Antibody Fv variants against Nostoc rubredoxin

The target is a rubredoxin from Nostoc sp., a member of a family of small iron-binding electron carriers. The site considered here is mostly loop, with a little helix, and mixes acidic side chains with small nonpolar ones.

Target sequence: MSEQAVENTVLDRFECRSCGYVYEPEKGDNKHDIAPETPFAELPINWRCPVCTAKKAAFTNIGPAGTASGFRENLGYGLGVNKLTPAQKNILIFGALALGFLFFISLYGLQ

Starting Fv: VH: QITLKESGPTLVKPTQTLTLTCTFSGFSLSESGMRISWIRQPPGKALEWLALIYWTGLTRNNPSLKSRLTVTKDTSKNQVVLTMTNMDPVDTATYYCARSDRTKGFDYWGQGTLVTVSS VL: DIQMTQSPSSLSTSVGDRVTITCRASQGIGKYVAWYQQKPGKAPKLLIYEAKNLQSGVASRFSGSGSGTDFTFTISSLQPEDVATYFCQQNYKSPYTFGQGTKLEIK

Predicted starting complex, target first:
């Protein structure tokens, strides 16, 4: 296993399954006096979500910064789009609009 | 018993690359939460943190030294290696390796090795 | 970078006296301060971590307090073997930084 593959997981973000709060190691958690640069694995066993107080076990690894958010950033789109990066969301959204427009035009043109 | 020891050249010339090895025992760098840092102290001056390496191999360097620093590890040999390029006489210092976890400071230190940079 | 400003820079006092050294961080660092003792020719020795916790094997006359930006290190009754330079250090955010030190001497 390469050092870079291991490196990519140590500072991964974790998302609370209950409320969608994202723990970002780069920022830490000021409410619980958790300094920046603290990996999720190093959080105290009794650490809880600063938003909803869910247990540490309620969090899911959502990967490094720049990967798709699982929850709050994407609530307006639905259908699993919230797992995409911002660039991928834009492509999907505009692609869907273009296809809808073409479908609509094709209906009028079949006459 | 936890020990760390620095080894490498004690005299280097300006522009040369310094390579120091930290050999440790009594713990494994593969243990979750463990870190090894390199720290230097110029004669009569304050300590300066240079870099660290996590148990996962992730590194962080002091930005004041730009890209001059590279830290690598060899877990099978219990060694961490610091490489510092383009040495200058102002880099003359005692170099230490030290262990830490996230909550404690540096709880175990090597004895240090004085590196003198001169023609 | 977070600067650690230590006061005083030197201190001369008598055996048995109470010694107080202060350290101020340039921004809030919570509890993330450690204190070290360094004797000439030796590596630093960790005394206090997380602002107030005594490291294993360290004499109980050493103590620390504070949070946020202002931190205090205390020797309750100075002993002859305590002659050394003392440093604070923040481990809140890289680059981790040290105070300039307080040289402690006995009159």
């Amino acid at each position: 296993m390469s050092e870079q593959a291991v490196e990519n997981t140590v500072l991964d973000r974790f998302e609370c399954r209950s409320c969608g709060y994202v723990y970002e190691p780069e920022k830490g958690d000021n409410k619980h006096d958790i300094a920046p640069e603290t990996p999720f694995a190093e959080l105290p066993i009794n650490w809880r979500c600063p938003v909803c107080t869910a247990k540490k076990a309620a969090f899911t690894n959502i990967g490094p910064a720049g990967t798709a958010s699982g929850f709050r950033e994407n609530l307006g789109y639905g259908l699993g789009v919230n797992k995409l990066t911002p660039a991928q969301k834009n492509i999907l959204i505009f692609g869907a609009l273009a296809l809808g427009f073409l479908f609509f035009i094709s209906l009028y043109g079949l006459q | 018993q936890i020990t760390l020891k620095e080894s490498g050249p004690t005299l280097v010339k300006p522009t040369q690359t310094l390579t120091l090895t930290c050999t440790f025992s009594g713990f494994s760098l593969s243990e979750s939460g463990m870190r090894i840092s390199w720290i230097r102290q110029p004669p009569g001056k304050a300590l300066e943190w240079l870099a660290l390496i996590y148990w996962t191999g992730l590194t962080r360097n002091n930005p004041s030294l730009k890209s001059r620093l590279t830290v690598t590890k060899d877990t099978s040999k219990n060694q961490v290696v610091l490489t510092m390029t383009n040495m200058d006489p102002v880099d003359t210092a005692t170099y230490y390796c030290a262990r830490s976890d996230r909550t404690k400071g540096f709880d175990y230190w090597g004895q240090g090795t004085l590196v003198t940079v001169s023609s | 970078d977070i600067q650690m400003t230590q006061s005083p820079s030197s201190l001369s006092t008598s055996v048995g006296d109470r010694v107080t050294i202060t350290c101020r961080a340039s921004q809030g660092i919570g509890k993330y301060v450690a204190w070290y003792q360094q004797k000439p020719g030796k590596a630093p020795k960790l005394l206090i971590y997380e602002a107030k916790n005594l490291q294993s094997g360290v004499a109980s006359r050493f103590s620390g307090s504070g949070s946020g930006t202002d931190f205090t290190f205390t020797i309750s009754s100075l002993q002859p073997e305590d002659v050394a330079t003392y440093f604070c250090q923040q481990n809140y955010k890289s680059p981790y930084t040290f105070g300039q030190g307080t040289k402690l001497e006995i009159k």

All structures and binding outcomes here are computed, and none is measured. Binder residues are marked HC (heavy chain) or LC (light chain), and unmarked residues belong to the target. Numbering is sequential along each chain and follows no antibody scheme. Each step mutates the running best, initially the starting Fv, and is compared with it.

Step 1 is HC Thr56→Asp/HC Leu58→Phe, both in CDR-H2. Bearing these substitutions, the binder is predicted to bind the target more strongly. The starting Fv cannot be placed reliably on the target, whereas here HC Asp56 rests against Thr9 and Val10 and hydrogen-bonds to the Val10 backbone, and HC Phe58 lies against Val10 and Leu11. A polar anchor beside a nonpolar ring plausibly suits this loop. The pair is carried forward.

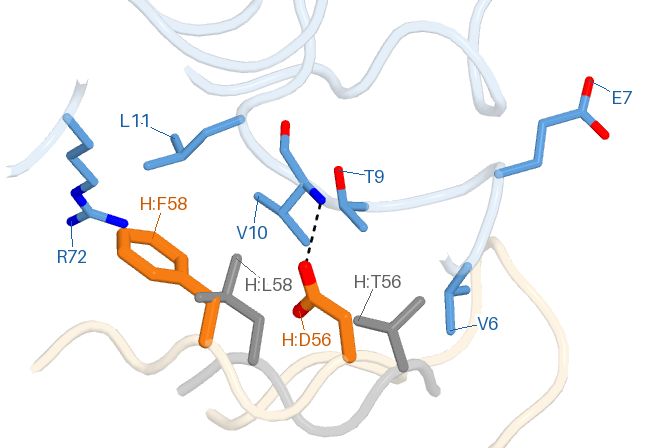
HC Thr56→Asp/HC Leu58→Phe, with old side chains in gray, new ones in orange, and target residues, including Thr9, Val10 and Leu11, in blue. Each close-up shows one of several predicted models, with close polar atoms joined by dashes; the text counts only contacts that most of the models share.

Step 2 is HC Trp55→Ile in CDR-H2, after which predicted binding is tentatively unchanged. The tryptophan touches Val10, Pro39 and Glu42, while the isoleucine makes no lasting contact. Among other rearrangements, HC Tyr54 picks up Pro39, which may help compensate. The running best keeps its tryptophan.

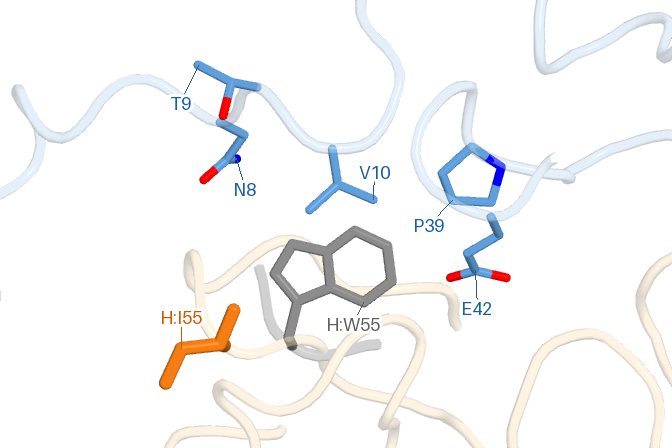
HC Trp55→Ile beside target Val10, Pro39 and Glu42.

Step 3 is HC Gly33→Tyr/HC Trp55→His, in CDR-H1 and CDR-H2. In silico, the variant's affinity is on par with the running best. HC Tyr33 leans on Glu42, which the glycine only grazes, and HC His55 retains just Val10. The salt bridge from HC Arg35 to Glu42 disappears, so gains and losses may cancel. Neither mutation is kept.

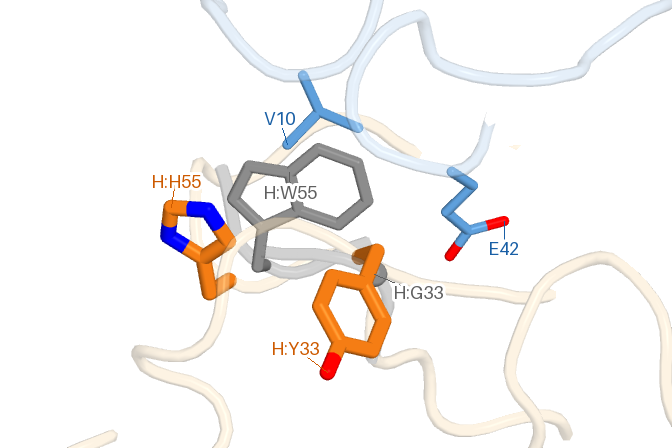
HC Gly33→Tyr/HC Trp55→His near target Val10 and Glu42, with the old binder laid onto the new pose.

Step 4 sets LC Gly30→Leu, in CDR-L1, against the running best, and the predicted advantage in binding goes to the variant. Glycine hardly reaches Asp33, but leucine packs against it, probably covering surface that was left open. HC Arg102 also gains a hydrogen bond from its backbone to Glu42. This variant becomes the running best.

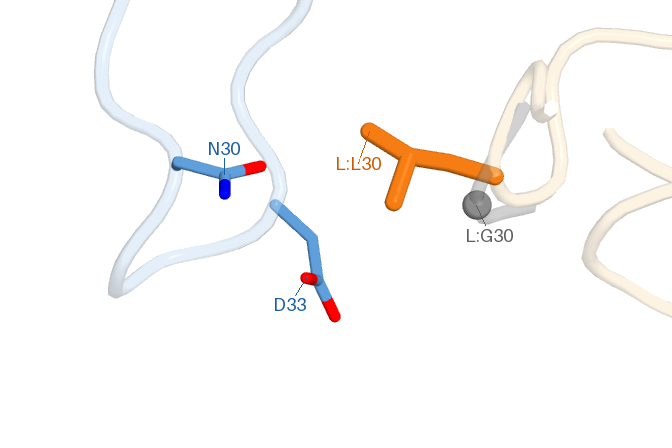
LC Gly30→Leu beside target Asn30 and Asp33.

Step 5 is LC Ser94→Thr in CDR-L3. With this substitution, the binder is expected to bind with unchanged strength. Threonine preserves serine's backbone and side-chain hydrogen bonds to Glu37 and adds some packing there. HC Arg102 meanwhile loses its hydrogen bonds to Pro36, Glu37 and Thr38, perhaps offsetting the gain. Serine stays.

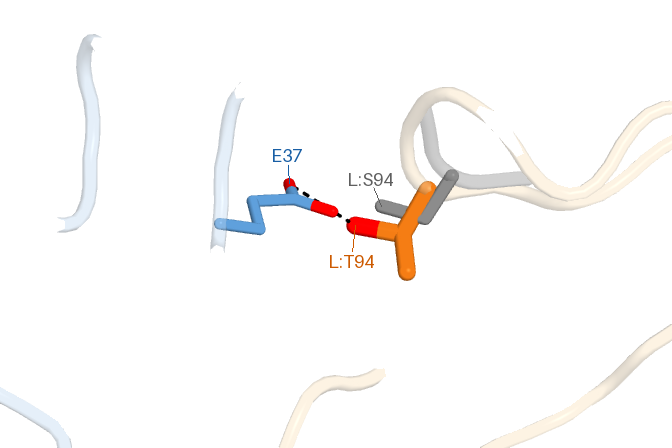
LC Ser94→Thr beside target Glu37.

Step 6 is HC Trp55→Tyr/LC Ser94→Thr, and modelled binding afterwards is tentatively the same. HC Tyr55 holds Val10 but gives up Pro39 and Glu42, while LC Thr94 engages Glu37 as in step 5. HC Tyr54 again takes over Pro39, suggesting that it can partly cover for a smaller neighbor. The pair is set aside.

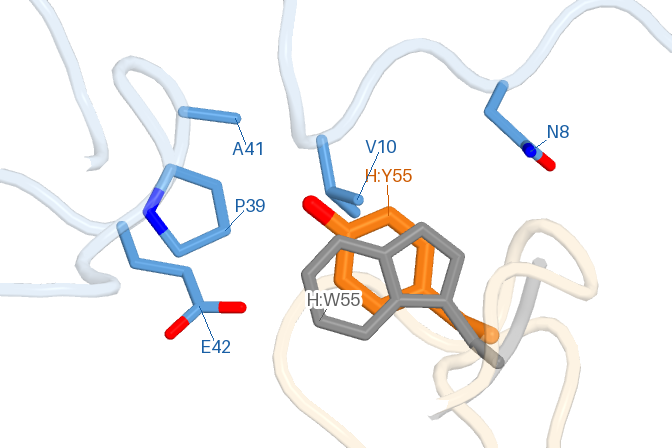
HC Trp55→Tyr beside target Val10, Pro39 and Glu42.

Step 7 is HC Asp56→Leu/LC Tyr92→Val, in CDR-H2 and CDR-L3. Computed affinity declines sharply relative to the running best, and the variant has no dependable pose. Leucine cannot make the aspartate's hydrogen bond to the Val10 backbone, and valine lacks the ring that LC Tyr92 lays over Ala35 and Pro36. Either loss could be responsible, and both mutations are dropped.

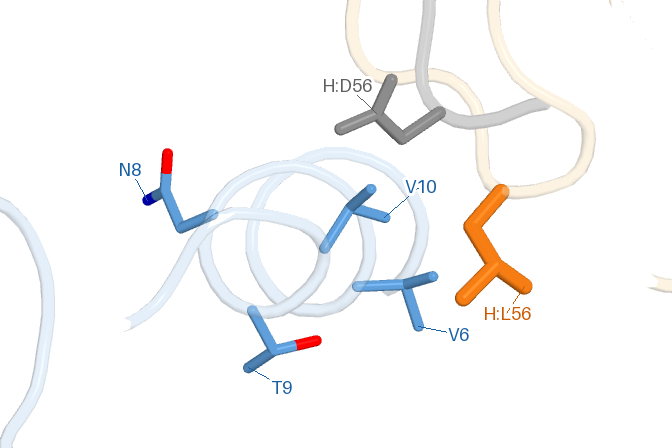
HC Asp56→Leu near target Asn8, Thr9 and Val10.

Step 8 compares HC Gly33→Lys/HC Arg60→Tyr with the running best, which holds the advantage in predicted binding and is retained. HC Lys33, like glycine, only brushes Glu42. In CDR-H2, HC Tyr60 touches Leu11 and Glu37 but cannot replace arginine's salt bridges to Glu26 and Glu37. Lost charge pairing is a likely cause, though HC Trp55 and HC Phe58 also lose packing.

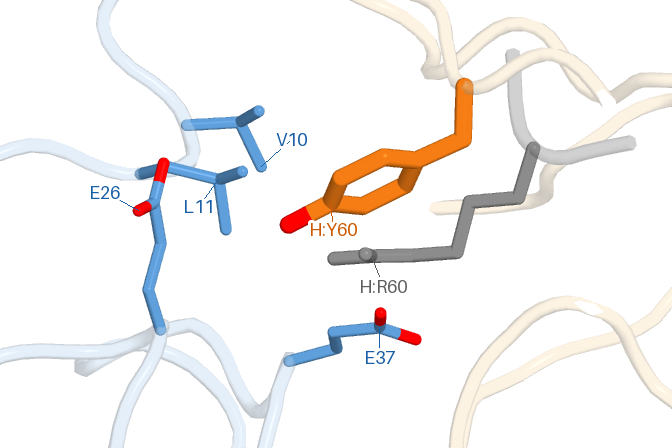
HC Arg60→Tyr among target Leu11, Glu26 and Glu37.

Step 9 is HC Trp55→Val/HC Phe58→Met. Carrying these substitutions, the binder is predicted to bind less strongly. HC Val55 gives up Val10, Pro39 and Glu42 and merely skims Val6. HC Met58 keeps Leu11 and bonds through its backbone to Asn8, but leaves Val10. Removing both rings may leave Val10 poorly covered. Neither mutation is adopted.

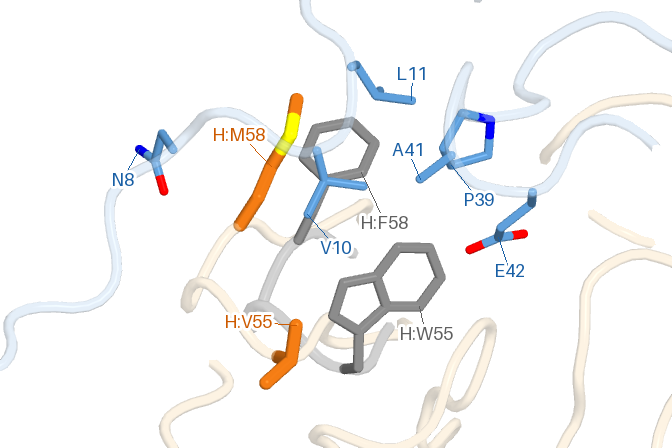
HC Trp55→Val/HC Phe58→Met near target Asn8, Val10, Leu11, Pro39 and Glu42.

Step 10 is HC Arg102→Gln/LC Tyr32→Phe, in CDR-H3 and CDR-L1, after which predicted binding is tentatively improved. The arginine hydrogen-bonds to Pro36, Glu37, Thr38 and Glu42, whereas glutamine simply rests on Glu42. LC Phe32 stays against Ala35 but lacks tyrosine's hydrogen bonds to the Asp33 and Ala35 backbones. These losses do not explain the gain, and the pose also shifts. Both mutations enter the running best, with their separate contributions unknown.

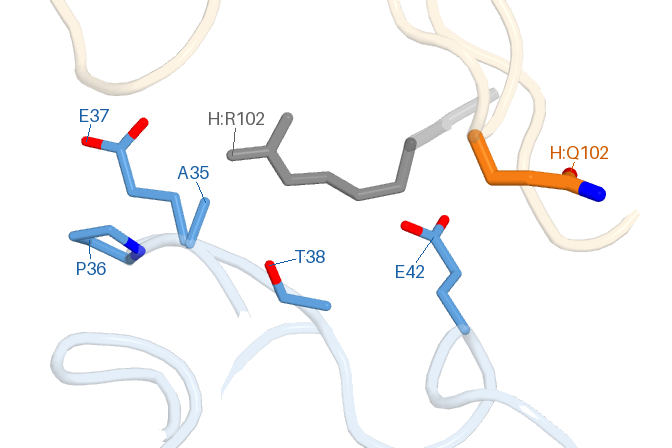
HC Arg102→Gln beside target Pro36, Glu37, Thr38 and Glu42.

Step 11 is HC Ser32→Leu in CDR-H1. In silico, its affinity is level with the running best. Serine has no stable contact, while leucine reaches Ala41 in a shifted pose. CDR-H2 gains backbone hydrogen bonds to Ala5 and Val6, but HC Trp55 trades Val10 and Pro39 for Thr9. The exchange appears even, and the mutation is not kept.

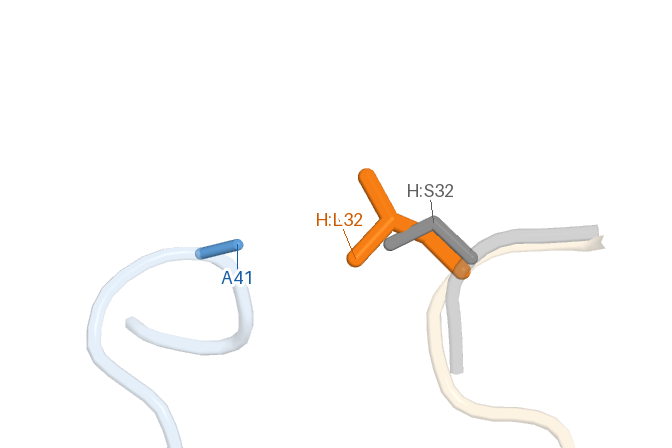
HC Ser32→Leu near target Ala41, with the old binder laid onto the new pose.

Step 12 matches LC Tyr96→Asn, in CDR-L3, against the running best, and predicted binding is a tie. Tyrosine hydrogen-bonds to Glu37, while the shorter asparagine has no persistent contact. That bond seems dispensable, perhaps because HC Arg60 and LC Ser94 also hold Glu37. Tyrosine remains.

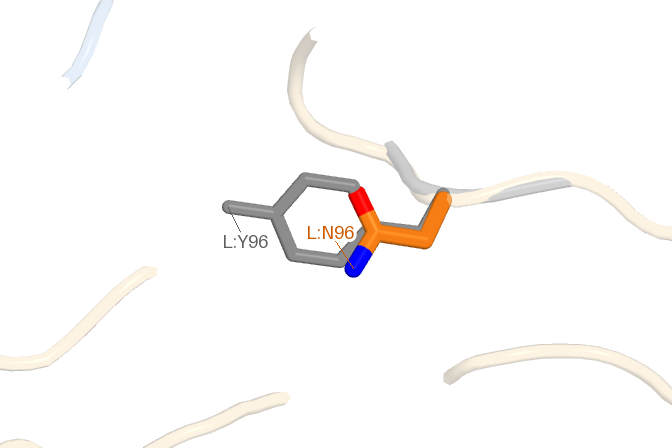
LC Tyr96→Asn, with the old binder laid onto the new pose and no target residue close enough to draw.

Step 13 is HC Tyr54→Arg/LC Lys93→Pro, in CDR-H2 and CDR-L3. With these substitutions, the binder is predicted to bind far less strongly, and its placement becomes uncertain. HC Tyr54 lies against Val10, where a charged group may fit poorly. LC Lys93 scarcely meets Glu37, but proline could distort its loop. The effects cannot be separated, and the pair is discarded.

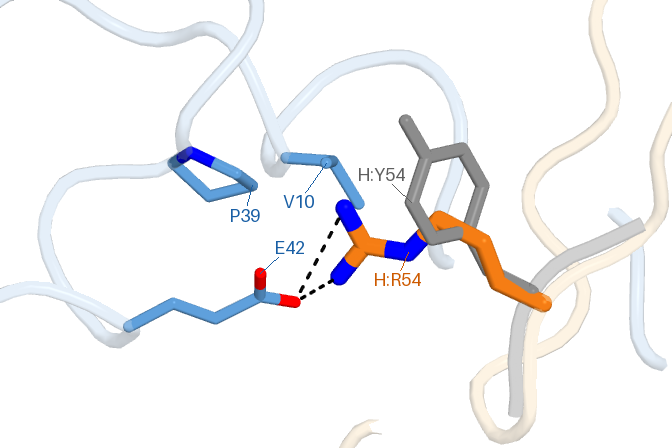
HC Tyr54→Arg near target Val10, Pro39 and Glu42, with the old binder laid onto the new pose.

Step 14 is HC Phe58→Leu, which restores the starting residue. Modelled binding afterwards is tentatively reduced. Leucine touches Asn8 and Leu11 but misses Val10, and HC Arg60 loses its salt bridge to Glu37. This isolated change supports a contribution from phenylalanine, which seems to span Val10 and Leu11 better than leucine or methionine. Phenylalanine stays.

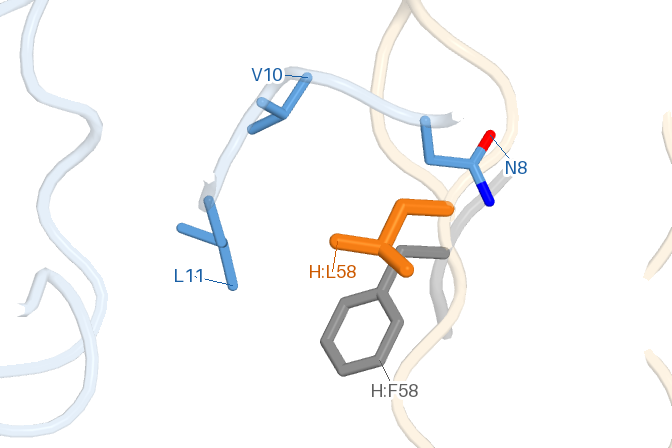
HC Phe58→Leu beside target Asn8, Val10 and Leu11.

Step 15 is HC Arg60→Tyr/LC Tyr92→Arg. Computed affinity falls far below that of the running best, and no reliable pose emerges. The pair removes the salt bridges to Glu26 and Glu37 and puts a charge where a ring covers Ala35 and Pro36. HC Tyr60 also appears in the milder decline of step 8, hinting that LC Arg92 adds harm, although the backgrounds differ. Neither is kept.

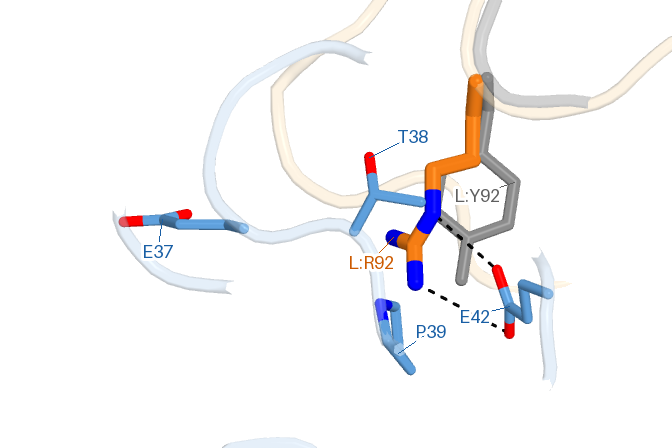
LC Tyr92→Arg near target Glu37, Thr38, Pro39 and Glu42, with the old binder laid onto the new pose.

Step 16 sets LC Lys93→Asn against the running best, which has a large advantage in predicted binding and stands. The variant cannot be positioned with confidence. Lysine makes only glancing contact with Glu37, so contacts do not explain the drop. Its positive charge may matter near this acidic surface, or it may support the shape of CDR-L3.

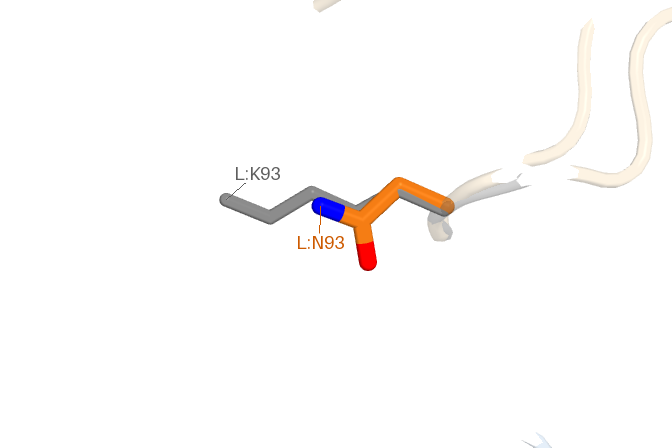
LC Lys93→Asn, with the old binder laid onto the new pose and no target residue near enough to show.

The overall best is the step 10 design, which carries HC Thr56→Asp/HC Leu58→Phe/HC Arg102→Gln/LC Gly30→Leu/LC Tyr32→Phe. It is predicted to bind far better than the starting Fv, and its interface is modelled with moderate confidence.

Final Fv: VH: QITLKESGPTLVKPTQTLTLTCTFSGFSLSESGMRISWIRQPPGKALEWLALIYWDGFTRNNPSLKSRLTVTKDTSKNQVVLTMTNMDPVDTATYYCARSDQTKGFDYWGQGTLVTVSS VL: DIQMTQSPSSLSTSVGDRVTITCRASQGILKFVAWYQQKPGKAPKLLIYEAKNLQSGVASRFSGSGSGTDFTFTISSLQPEDVATYFCQQNYKSPYTFGQGTKLEIK

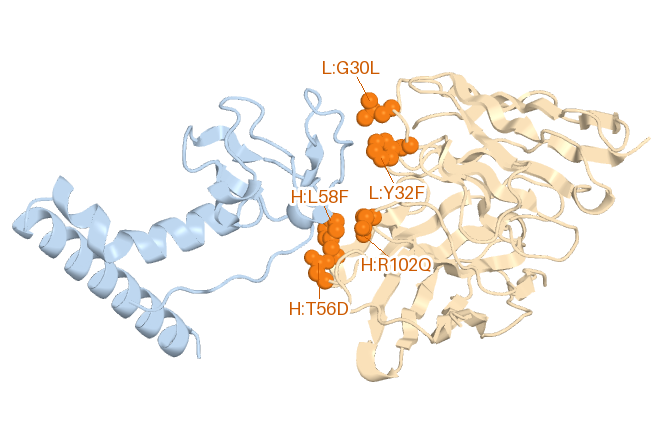
The whole final complex, with the target in pale blue, the binder in pale orange, and side chains that differ from the start as orange spheres.

Against this target, the predictions favor nonpolar cover for Val10 and Leu11, especially an aromatic ring at HC position 58, alongside HC Tyr54 and a hydrogen-bond acceptor such as HC Asp56. They favor positive partners for the glutamates, with HC Arg60 facing Glu26 and Glu37, while HC Arg35 meets Glu42. On the light chain they favor leucine at position 30 against Asp33, tyrosine at 92 over Ala35 and Pro36, and lysine at 93, with either serine or threonine at 94 bonding to Glu37. HC Gln102 and LC Phe32 are supported only as a pair.

HC position 55 tolerates several side chains, and HC position 32 and LC position 96 each accept the replacement tried. The predictions argue against replacing HC Phe58 with an aliphatic residue or giving up LC Lys93. On the evidence of paired mutations only, they also argue against losing the charge of HC Arg60, the carboxylate of HC Asp56, or the rings of HC Tyr54 and LC Tyr92.